# Refining a minibinder against a Salinivibrio protein-tyrosine-phosphatase

Target phosphatase sequence: MIDAKDNVSLNARADETPMHGDTVPSKPVVLFLCDGKHGASLMAAAVMVNKASSFFDVHCAHTSSTMHTAQASKALIQFQLSTSGITPSPLAELRLTYVDYLVAMNPAAVQSGLPLPDYGKFVPWDVTEHSEAGLTAVLRTINQNINYFLSLYLFR

Starting 67-residue minibinder: SLESIKKIFEKYVKNQPPQEQEVFRKFVEVAESGPQKEVLKFLNEIDPDGNLFDQLMDFMLKQKKKQ

Computed backbone of the complex, before any changes:
């Protein structure tokens, strides 16, 4: 489940963890960006870190000044997903100037008028269409989008 | 290599019930030719809980970590 310790080849991960100056290039950078209403970028980041942190450098941001996270956190706990090591950033305070993948959680995420980082690929999702049914449904949709993302960009 | 990944995928699918094998084959066909939004719509119709795709993805990720 959590594979933090038991990957014995983690000697390679442990070696990379102490590296404060990365060897270039390192893992592709993925930024999940939401409008802040539902914590969708936090949920997506948690899912991707849980599945594939060995392969991607994952970040999340929101266009609002603050992000409502309480319901997102409850949904993540139901799925036994941790947000450890994930710190959401307001987009206005984001220090990343380039990301390999910019993933918009819904159309509103890129309609704020705030400048976006440069990106290698723009990935338009729309995972908050079902937010009225609760964030569990949103999280299931996010999970499917991430599985498809991995099939396209990690395995193809 | 891409061929190695395809062989790993087929090995996983071969061990599943026939109806699941057909679902996975249709998924590959749609994923190779369809726009992303239509692939995701298809996935939500055939695997609404995401359990089948999760199992496949878990298998593939474990194989990739061994490489």
């Amino acid at each position: 489940m959590i594979d933090a310790k038991d990957n014995v080849s983690l000697n390679a991960r442990a070696d990379e963890t102490p590296m404060h100056g990365d060897t270039v290039p390192s893992k592709p950078v993925v930024l999940f960006l939401c409008d802040g209403k539902h914590g969708a970028s936090l949920m997506a980041a948690a899912v991707m870190v849980n599945k594939a942190s060995s392969f991607f450098d994952v970040h999340c941001a929101h266009t609002s000044s603050t992000m409502h996270t309480a319901q997102a956190s409850k949904a993540l706990i139901q799925f036994q997903l941790s947000t450890s090591g994930i710190t959401p950033s307001p987009l206005a305070e984001l220090r990343l100037t380039y990301v390999d993948y910019l993933v918009a959680m819904n159309p509103a995420a890129v309609q704020s008028g705030l400048p976006l980082p440069d990106y290698g690929k723009f990935v338009p999702w729309d995972v908050t269409e079902h937010s009225e049914a609760g964030l569990t449904a949103v999280l299931r949709t996010i999970n499917q989008n991430i599985n498809y993302f991995l099939s396209l960009y990690l395995f193809r | 290599s891409l061929e190695s990944i395809k062989k790993i995928f087929e090995k996983y699918v071969k061990n599943q019930p026939p109806q699941e094998q057909e679902v996975f084959r249709k998924f590959v066909e749609v994923a190779e030719s369809g726009p992303q939004k239509e692939v995701l719509k298809f996935l939500n119709e055939i695997d609404p809980d995401g359990n089948l795709f999760d199992q496949l993805m878990d298998f593939m990720l474990k194989q990739k970590k061994k490489q």

The site centres on a target helix, with polar N143, Q144, N145 and N147 leading into aromatic Y148. Beyond them, target L150, L154, F155 and F55 form a hydrophobic patch near K51. The binder meets this surface mainly through helices 3 and 4.

All structures and effects described here are predictions, and none comes from a measurement. Each candidate is built from, and compared with, the best design so far. Residues belong to the binder unless marked as the target's.

## Candidate 1

In our computational screen, A31L with V39A is predicted to strengthen binding greatly. On helix 2, A31 only grazes the target, whereas leucine rests against target Y148 and S151. On helix 3, A39 keeps valine's contact with that tyrosine. Hydrogen bonds also appear from Q36 to the backbone of target P124 and from N44 to target Q144.

Enlarging one side chain while trimming another may fit the ring better, though neither is tested alone. Both mutations are carried forward.

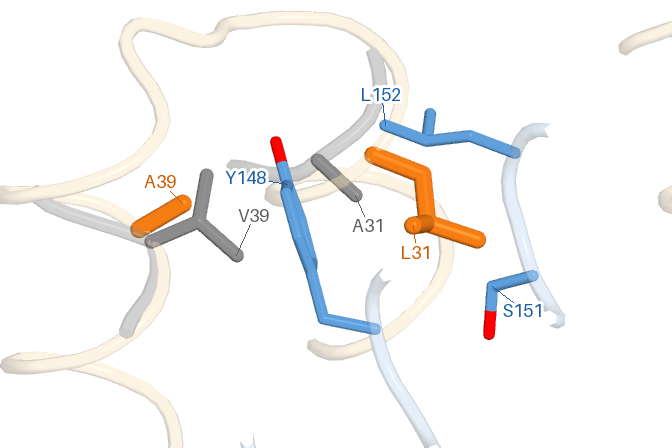
A31L and V39A beside target Y148, S151 and L152, with old side chains gray, new ones orange and target residues blue. These views use one predicted model apiece and draw its polar contacts as dashes; the text goes by what most predictions agree on, which may be fewer bonds.

## Candidate 2

The E3K/I8L variant's predicted affinity probably sinks below that of the best design so far. Position 3 has no lasting contact either way. On helix 1, I8 touches target F155 but leucine does not, suggesting that side-chain shape matters here. The Q36 hydrogen bond also disappears, and the pair is dropped.

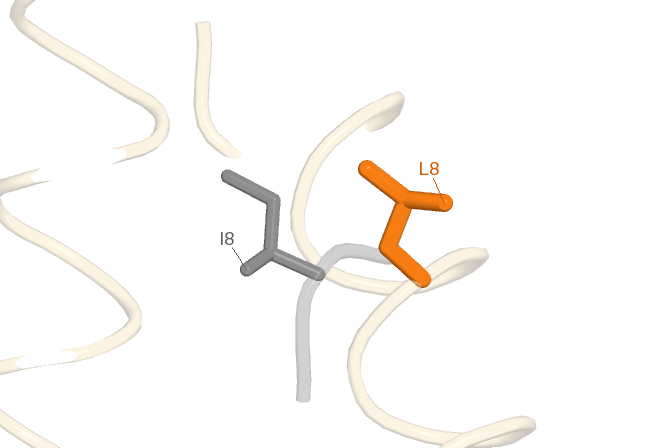
I8L, with the old binder superimposed on the new pose and no target residue near enough to draw.

## Candidate 3

Following Q36W, L43N, D54W and L61K, predicted affinity turns out much lower. No reliable bound arrangement emerges, so only the old contacts offer clues. On helix 4, D54 forms a salt bridge with target K51 and hydrogen bonds with target N143 and N147, a network tryptophan cannot reproduce. L61K adds charge at the hydrophobic patch, and Q36W replaces a hydrogen-bonding amide. None is kept.

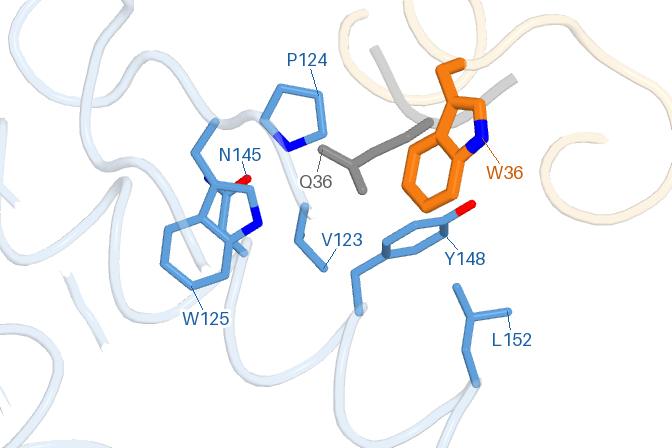
Q36W overlaid on the earlier pose, with target V123, P124, W125, N145, Y148 and L152.

## Candidate 4

The predicted effect of F53H and M60F is that binding gets much weaker. On helix 4, F53 lies against target N147 and Y148; histidine trades the tyrosine contact for a hydrogen bond to target S151. Position 60 still meets target F155, while Q36 loses its hydrogen bond. The new polar contact may be poor compensation for aromatic packing. Both are discarded.

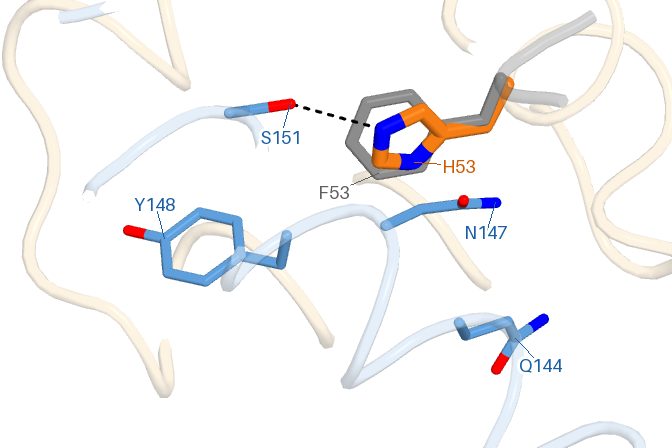
F53H with target Q144, N147, Y148 and S151.

## Candidate 5

Our screen predicts that A39L, L40P, F53V and K64R together weaken binding. L39 still reaches target Y148, but positions 40 and 53 let go of it, and position 64 leaves target F155. Proline may also distort helix 3. New contacts from L2 and F9 to target F155 apparently fail to compensate, and the set is dropped.

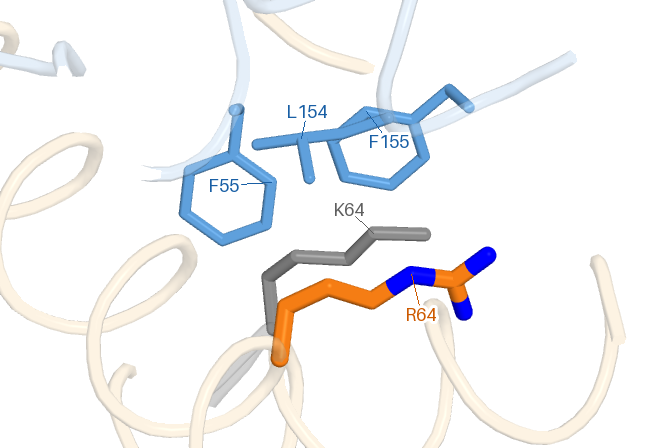
K64R with target F55, L154 and F155.

## Candidate 6

With D54Y and L61Y, modelled affinity probably falls far below that of the best design so far. The binder cannot be placed reliably. Tyrosine removes the charge that pairs D54 with target K51, and may be too bulky where L61 nestles among target K51, A52, F55 and L154. Neither is kept.

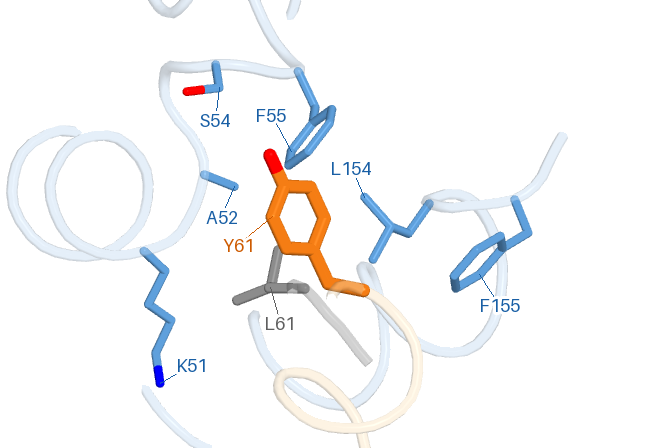
L61Y overlaid on the earlier pose, with target K51, A52, S54, F55, L154 and F155.

## Candidate 7

After L31Q, D54Y, L61F and K64E, computed affinity is much lower, and the binding geometry is uncertain. Besides removing D54's charge, this set makes position 31 polar beside target Y148. It also shortens K64, whose hydrocarbon stem probably suits target F55, L154 and F155. The candidate is set aside.

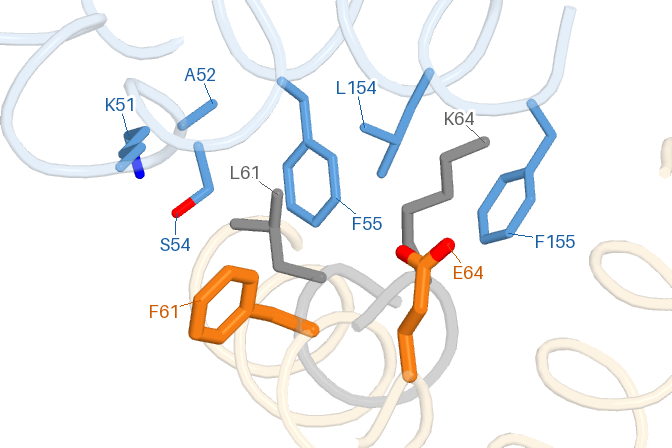
L61F and K64E overlaid on the earlier pose, with target K51, A52, S54, F55, L154 and F155.

## Candidate 8

F53H with D54Y is expected to make binding much weaker. No dependable complex is modelled. The original neighbours both contact target N147, one by packing and one by hydrogen bonding, so changing them together may loosen the hold on the target helix. Both original residues stay.

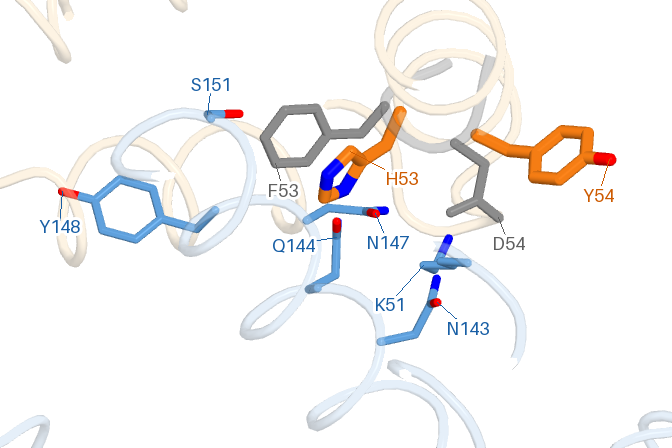
F53H and D54Y overlaid on the earlier pose, with target K51, N143, Q144, N147, Y148 and S151.

## Candidate 9

In our screen, S4Y, N44W and L61D are predicted to weaken binding sharply. The binder's placement is unresolved. S4 has no stable contact to lose, but N44 hydrogen-bonds to target Q144, and burying aspartate in L61's largely nonpolar surroundings would probably be costly. None is retained.

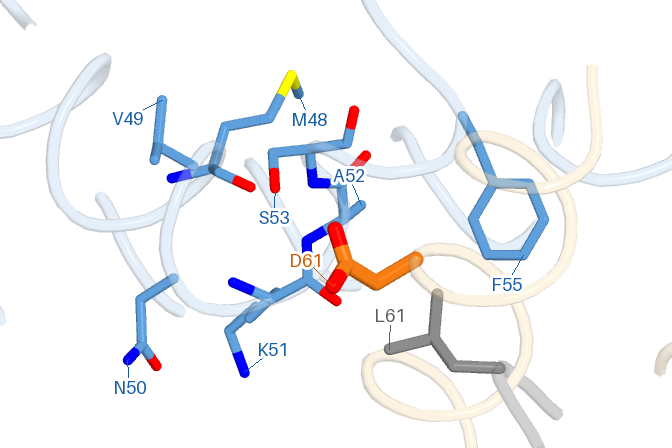
L61D overlaid on the earlier pose, with target M48, V49, N50, K51, A52, S53 and F55.

## Candidate 10

The S4E/L40I/N44M/G50S variant's computed affinity probably drops far below that of the best design so far. The binder shifts: position 40 moves from target N145 and Y148 to target S151 and F155, while position 44 exchanges its hydrogen bond to target Q144 for packing against target Y148. Neither E4 nor S50 holds a contact. Losing L31's packing and Q36's hydrogen bond plausibly adds to the cost, and the set is discarded.

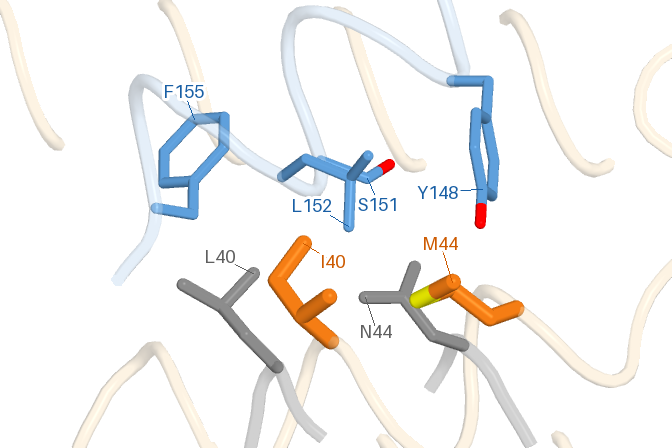
L40I and N44M with target Y148, S151, L152 and F155, the old binder superimposed on the new pose.

## Candidate 11

Following D54A, M57R and K64G, modelled affinity turns out much lower, with no trustworthy bound structure. Alanine cannot make D54's polar bonds, arginine brings charge where M57 lies against target N147, L150 and S151, and glycine removes K64's packing while possibly destabilizing helix 4. None goes forward.

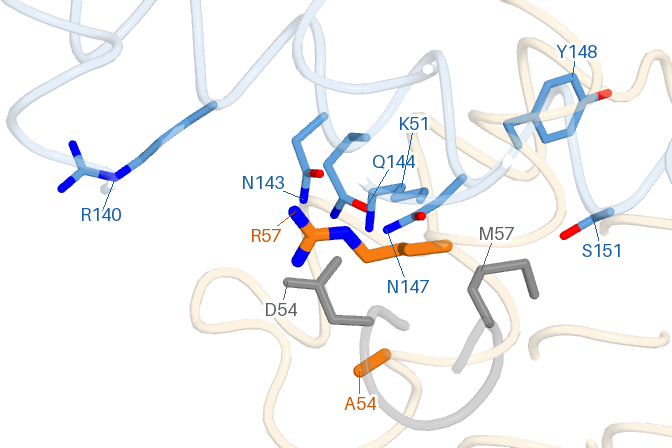
D54A and M57R overlaid on the earlier pose, with target K51, R140, N143, Q144, N147, Y148 and S151.

## Candidate 12

Together, L40M and Q67F are predicted to make binding weaker. Methionine keeps leucine's contacts with target N145 and Y148 and adds target Q144, while terminal residue 67 loses target F155. Elsewhere, I5 and K64 gain interactions, so the contacts do not readily explain the decline. The pair is dropped.

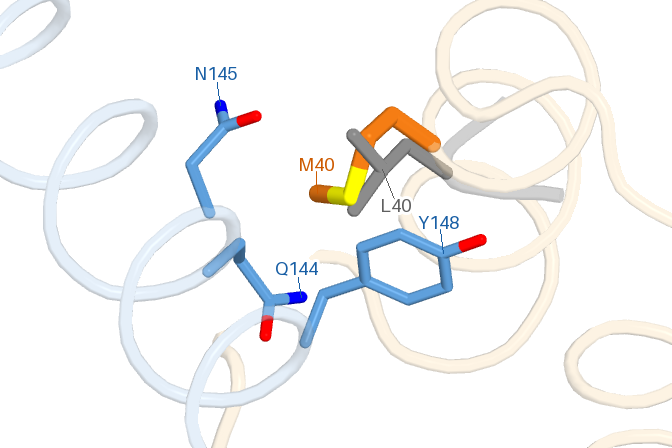
L40M with target Q144, N145 and Y148.

## Candidate 13

Our screen predicts that F53Y with D54Q weakens binding greatly, leaving no convincing complex. Glutamine can hydrogen-bond but lacks the charge to pair with target K51, and tyrosine adds a hydroxyl where F53 meets target N147 and Y148. Either could be responsible, and neither is kept.

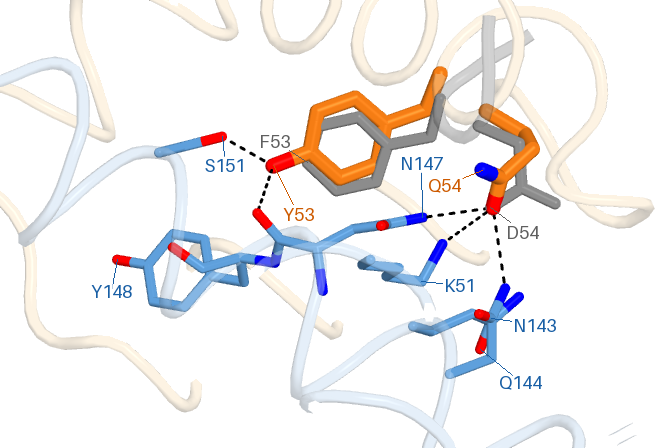
F53Y and D54Q with target K51, N143, Q144, N147, Y148 and S151.

## Candidate 14

With S1G, L31F, A39L and D54I, modelled affinity probably sinks far below that of the best design so far. No clear binding mode emerges. S1 bonds to target F155 through its backbone, as glycine could. Likelier problems are crowding around target Y148 by F31 and L39, and nonpolar isoleucine facing D54's polar partners. All are discarded.

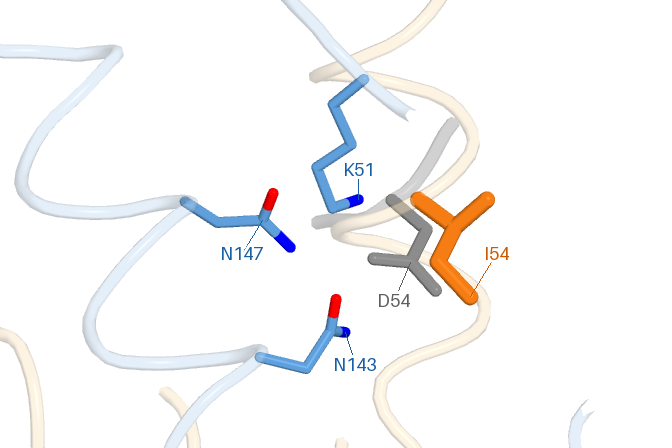
D54I overlaid on the earlier pose, with target K51, N143 and N147.

## Candidate 15

After L31V and G50E, predicted affinity is much lower, and the binder's position is uncertain. Valine may be too short to reach target Y148 and S151 as leucine does. G50 only brushes target Q144, but its loop may need glycine's flexibility. Neither mutation is retained.

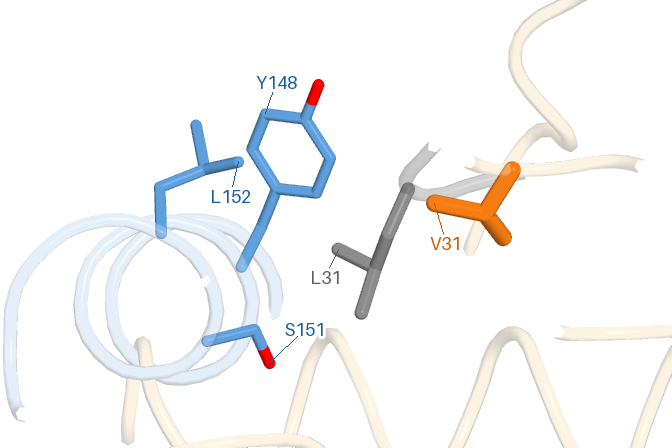
L31V overlaid on the earlier pose, with target Y148, S151 and L152.

## Candidate 16

With A39Y, G50L, K64F and K65F, binding is expected to get much weaker, and there is no reliable model of the complex. Both lysines touch target F55, so aromatic replacements look chemically reasonable. Any benefit may be outweighed by Y39 crowding target Y148 or L50 straining the binder's loop. The set is dropped.

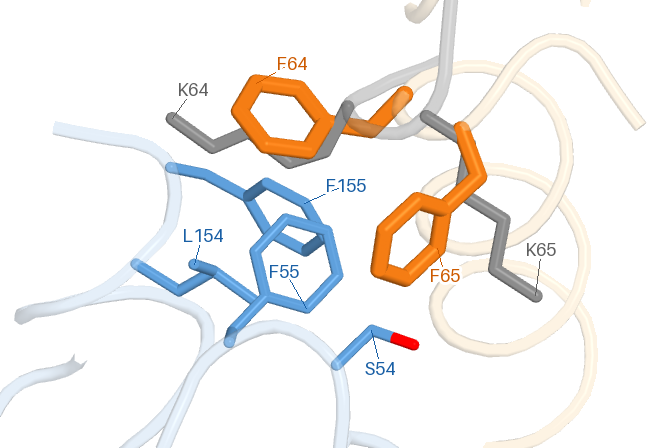
K64F and K65F with target S54, F55, L154 and F155.

## Candidate 17

In our screen, I5V, K6E and K65A are predicted to strengthen binding. On helix 1, I5 skims target S151, L152 and F155, whereas valine settles against that phenylalanine. Position 6 remains without a stable contact, and A65 largely gives up lysine's contact with target F55. Closer packing or alanine's preference for helices may help, but the contributions cannot be separated. All three are carried forward.

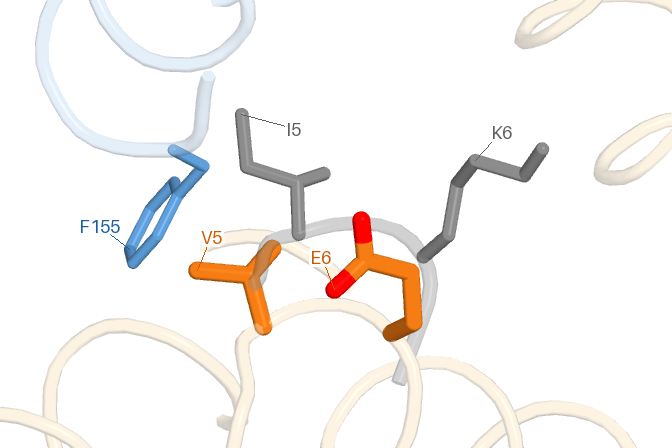
I5V and K6E with target F155, the old binder superimposed on the new pose.

## Candidate 18

The S1D/V30L/G34S/Q63E variant's predicted affinity probably rises above that of the best design so far. None of these positions touches the target consistently, before or after. However, F27, a helical turn from position 30, now packs against target Y148, which suggests an indirect adjustment of helix 2. All four are kept.

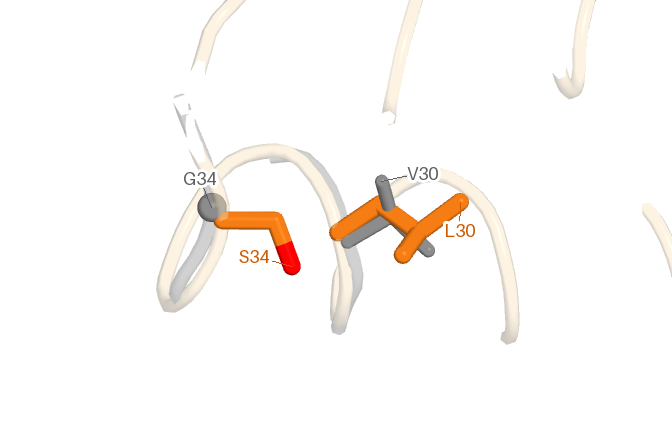
G34S and V30L, with no target residue near enough to draw.

## Candidate 19

Following Q36F, M60F and L61F, computed affinity turns out lower. F36 loses glutamine's hydrogen bond to target P124 and most of its contact with target Y148. F60 adds target L154, while F61 exchanges target K51 and F155 for target A52, L150 and L154. This packing, and a regained hydrogen bond from N44 to target Q144, apparently cannot offset the losses. None is kept.

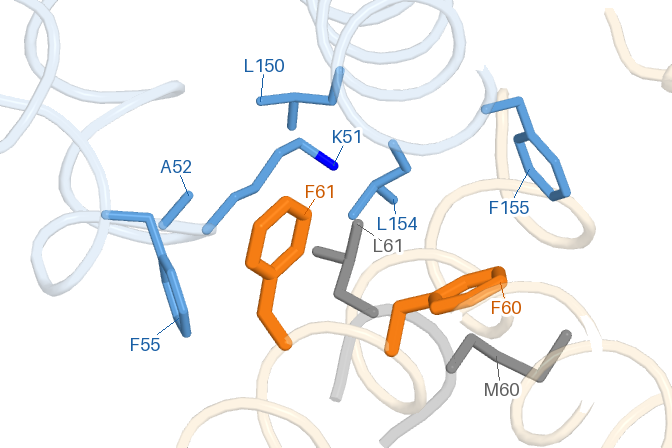
L61F and M60F with target K51, A52, F55, L150, L154 and F155.

## What this target wants from a binder

Candidate 18 is the best design overall and is predicted to bind far better than the start. It carries S1D, I5V, K6E, V30L, A31L, G34S, V39A, Q63E and K65A.

Final sequence: DLESVEKIFEKYVKNQPPQEQEVFRKFVELLESSPQKEALKFLNEIDPDGNLFDQLMDFMLKEKAKQ

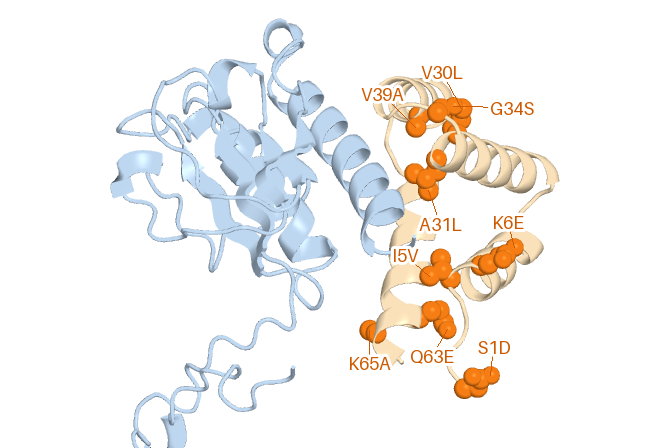
The final complex, with the target pale blue, the binder pale orange and side chains that differ from the start as orange spheres.

Every candidate combines mutations, so preferences at single positions are inferences. Around target Y148, the predictions favor closely fitted nonpolar side chains: F27, leucines at 31 and 40, and a small alanine at 39. They also favor keeping F53, although it is not among the final model's main contacts.

For the target's polar groups, they favor aspartate at 54, facing target K51, N143 and N147, and glutamine at 36, bonding to the backbone of target P124. In the final model, D49 also forms a salt bridge with target R140, and the backbones of L43 and D47 hydrogen-bond to target Q144.

Over the patch around target F55 and F155, they favor nonaromatic packing from V5, M57, M60, L61 and K64.

The predictions argue most consistently against replacing D54, since every candidate that does so fares far worse. They also discourage replacing N44 or G50, enlarging A39, placing charge at 57 or 61, and adding aromatic bulk simply because the target surface is hydrophobic.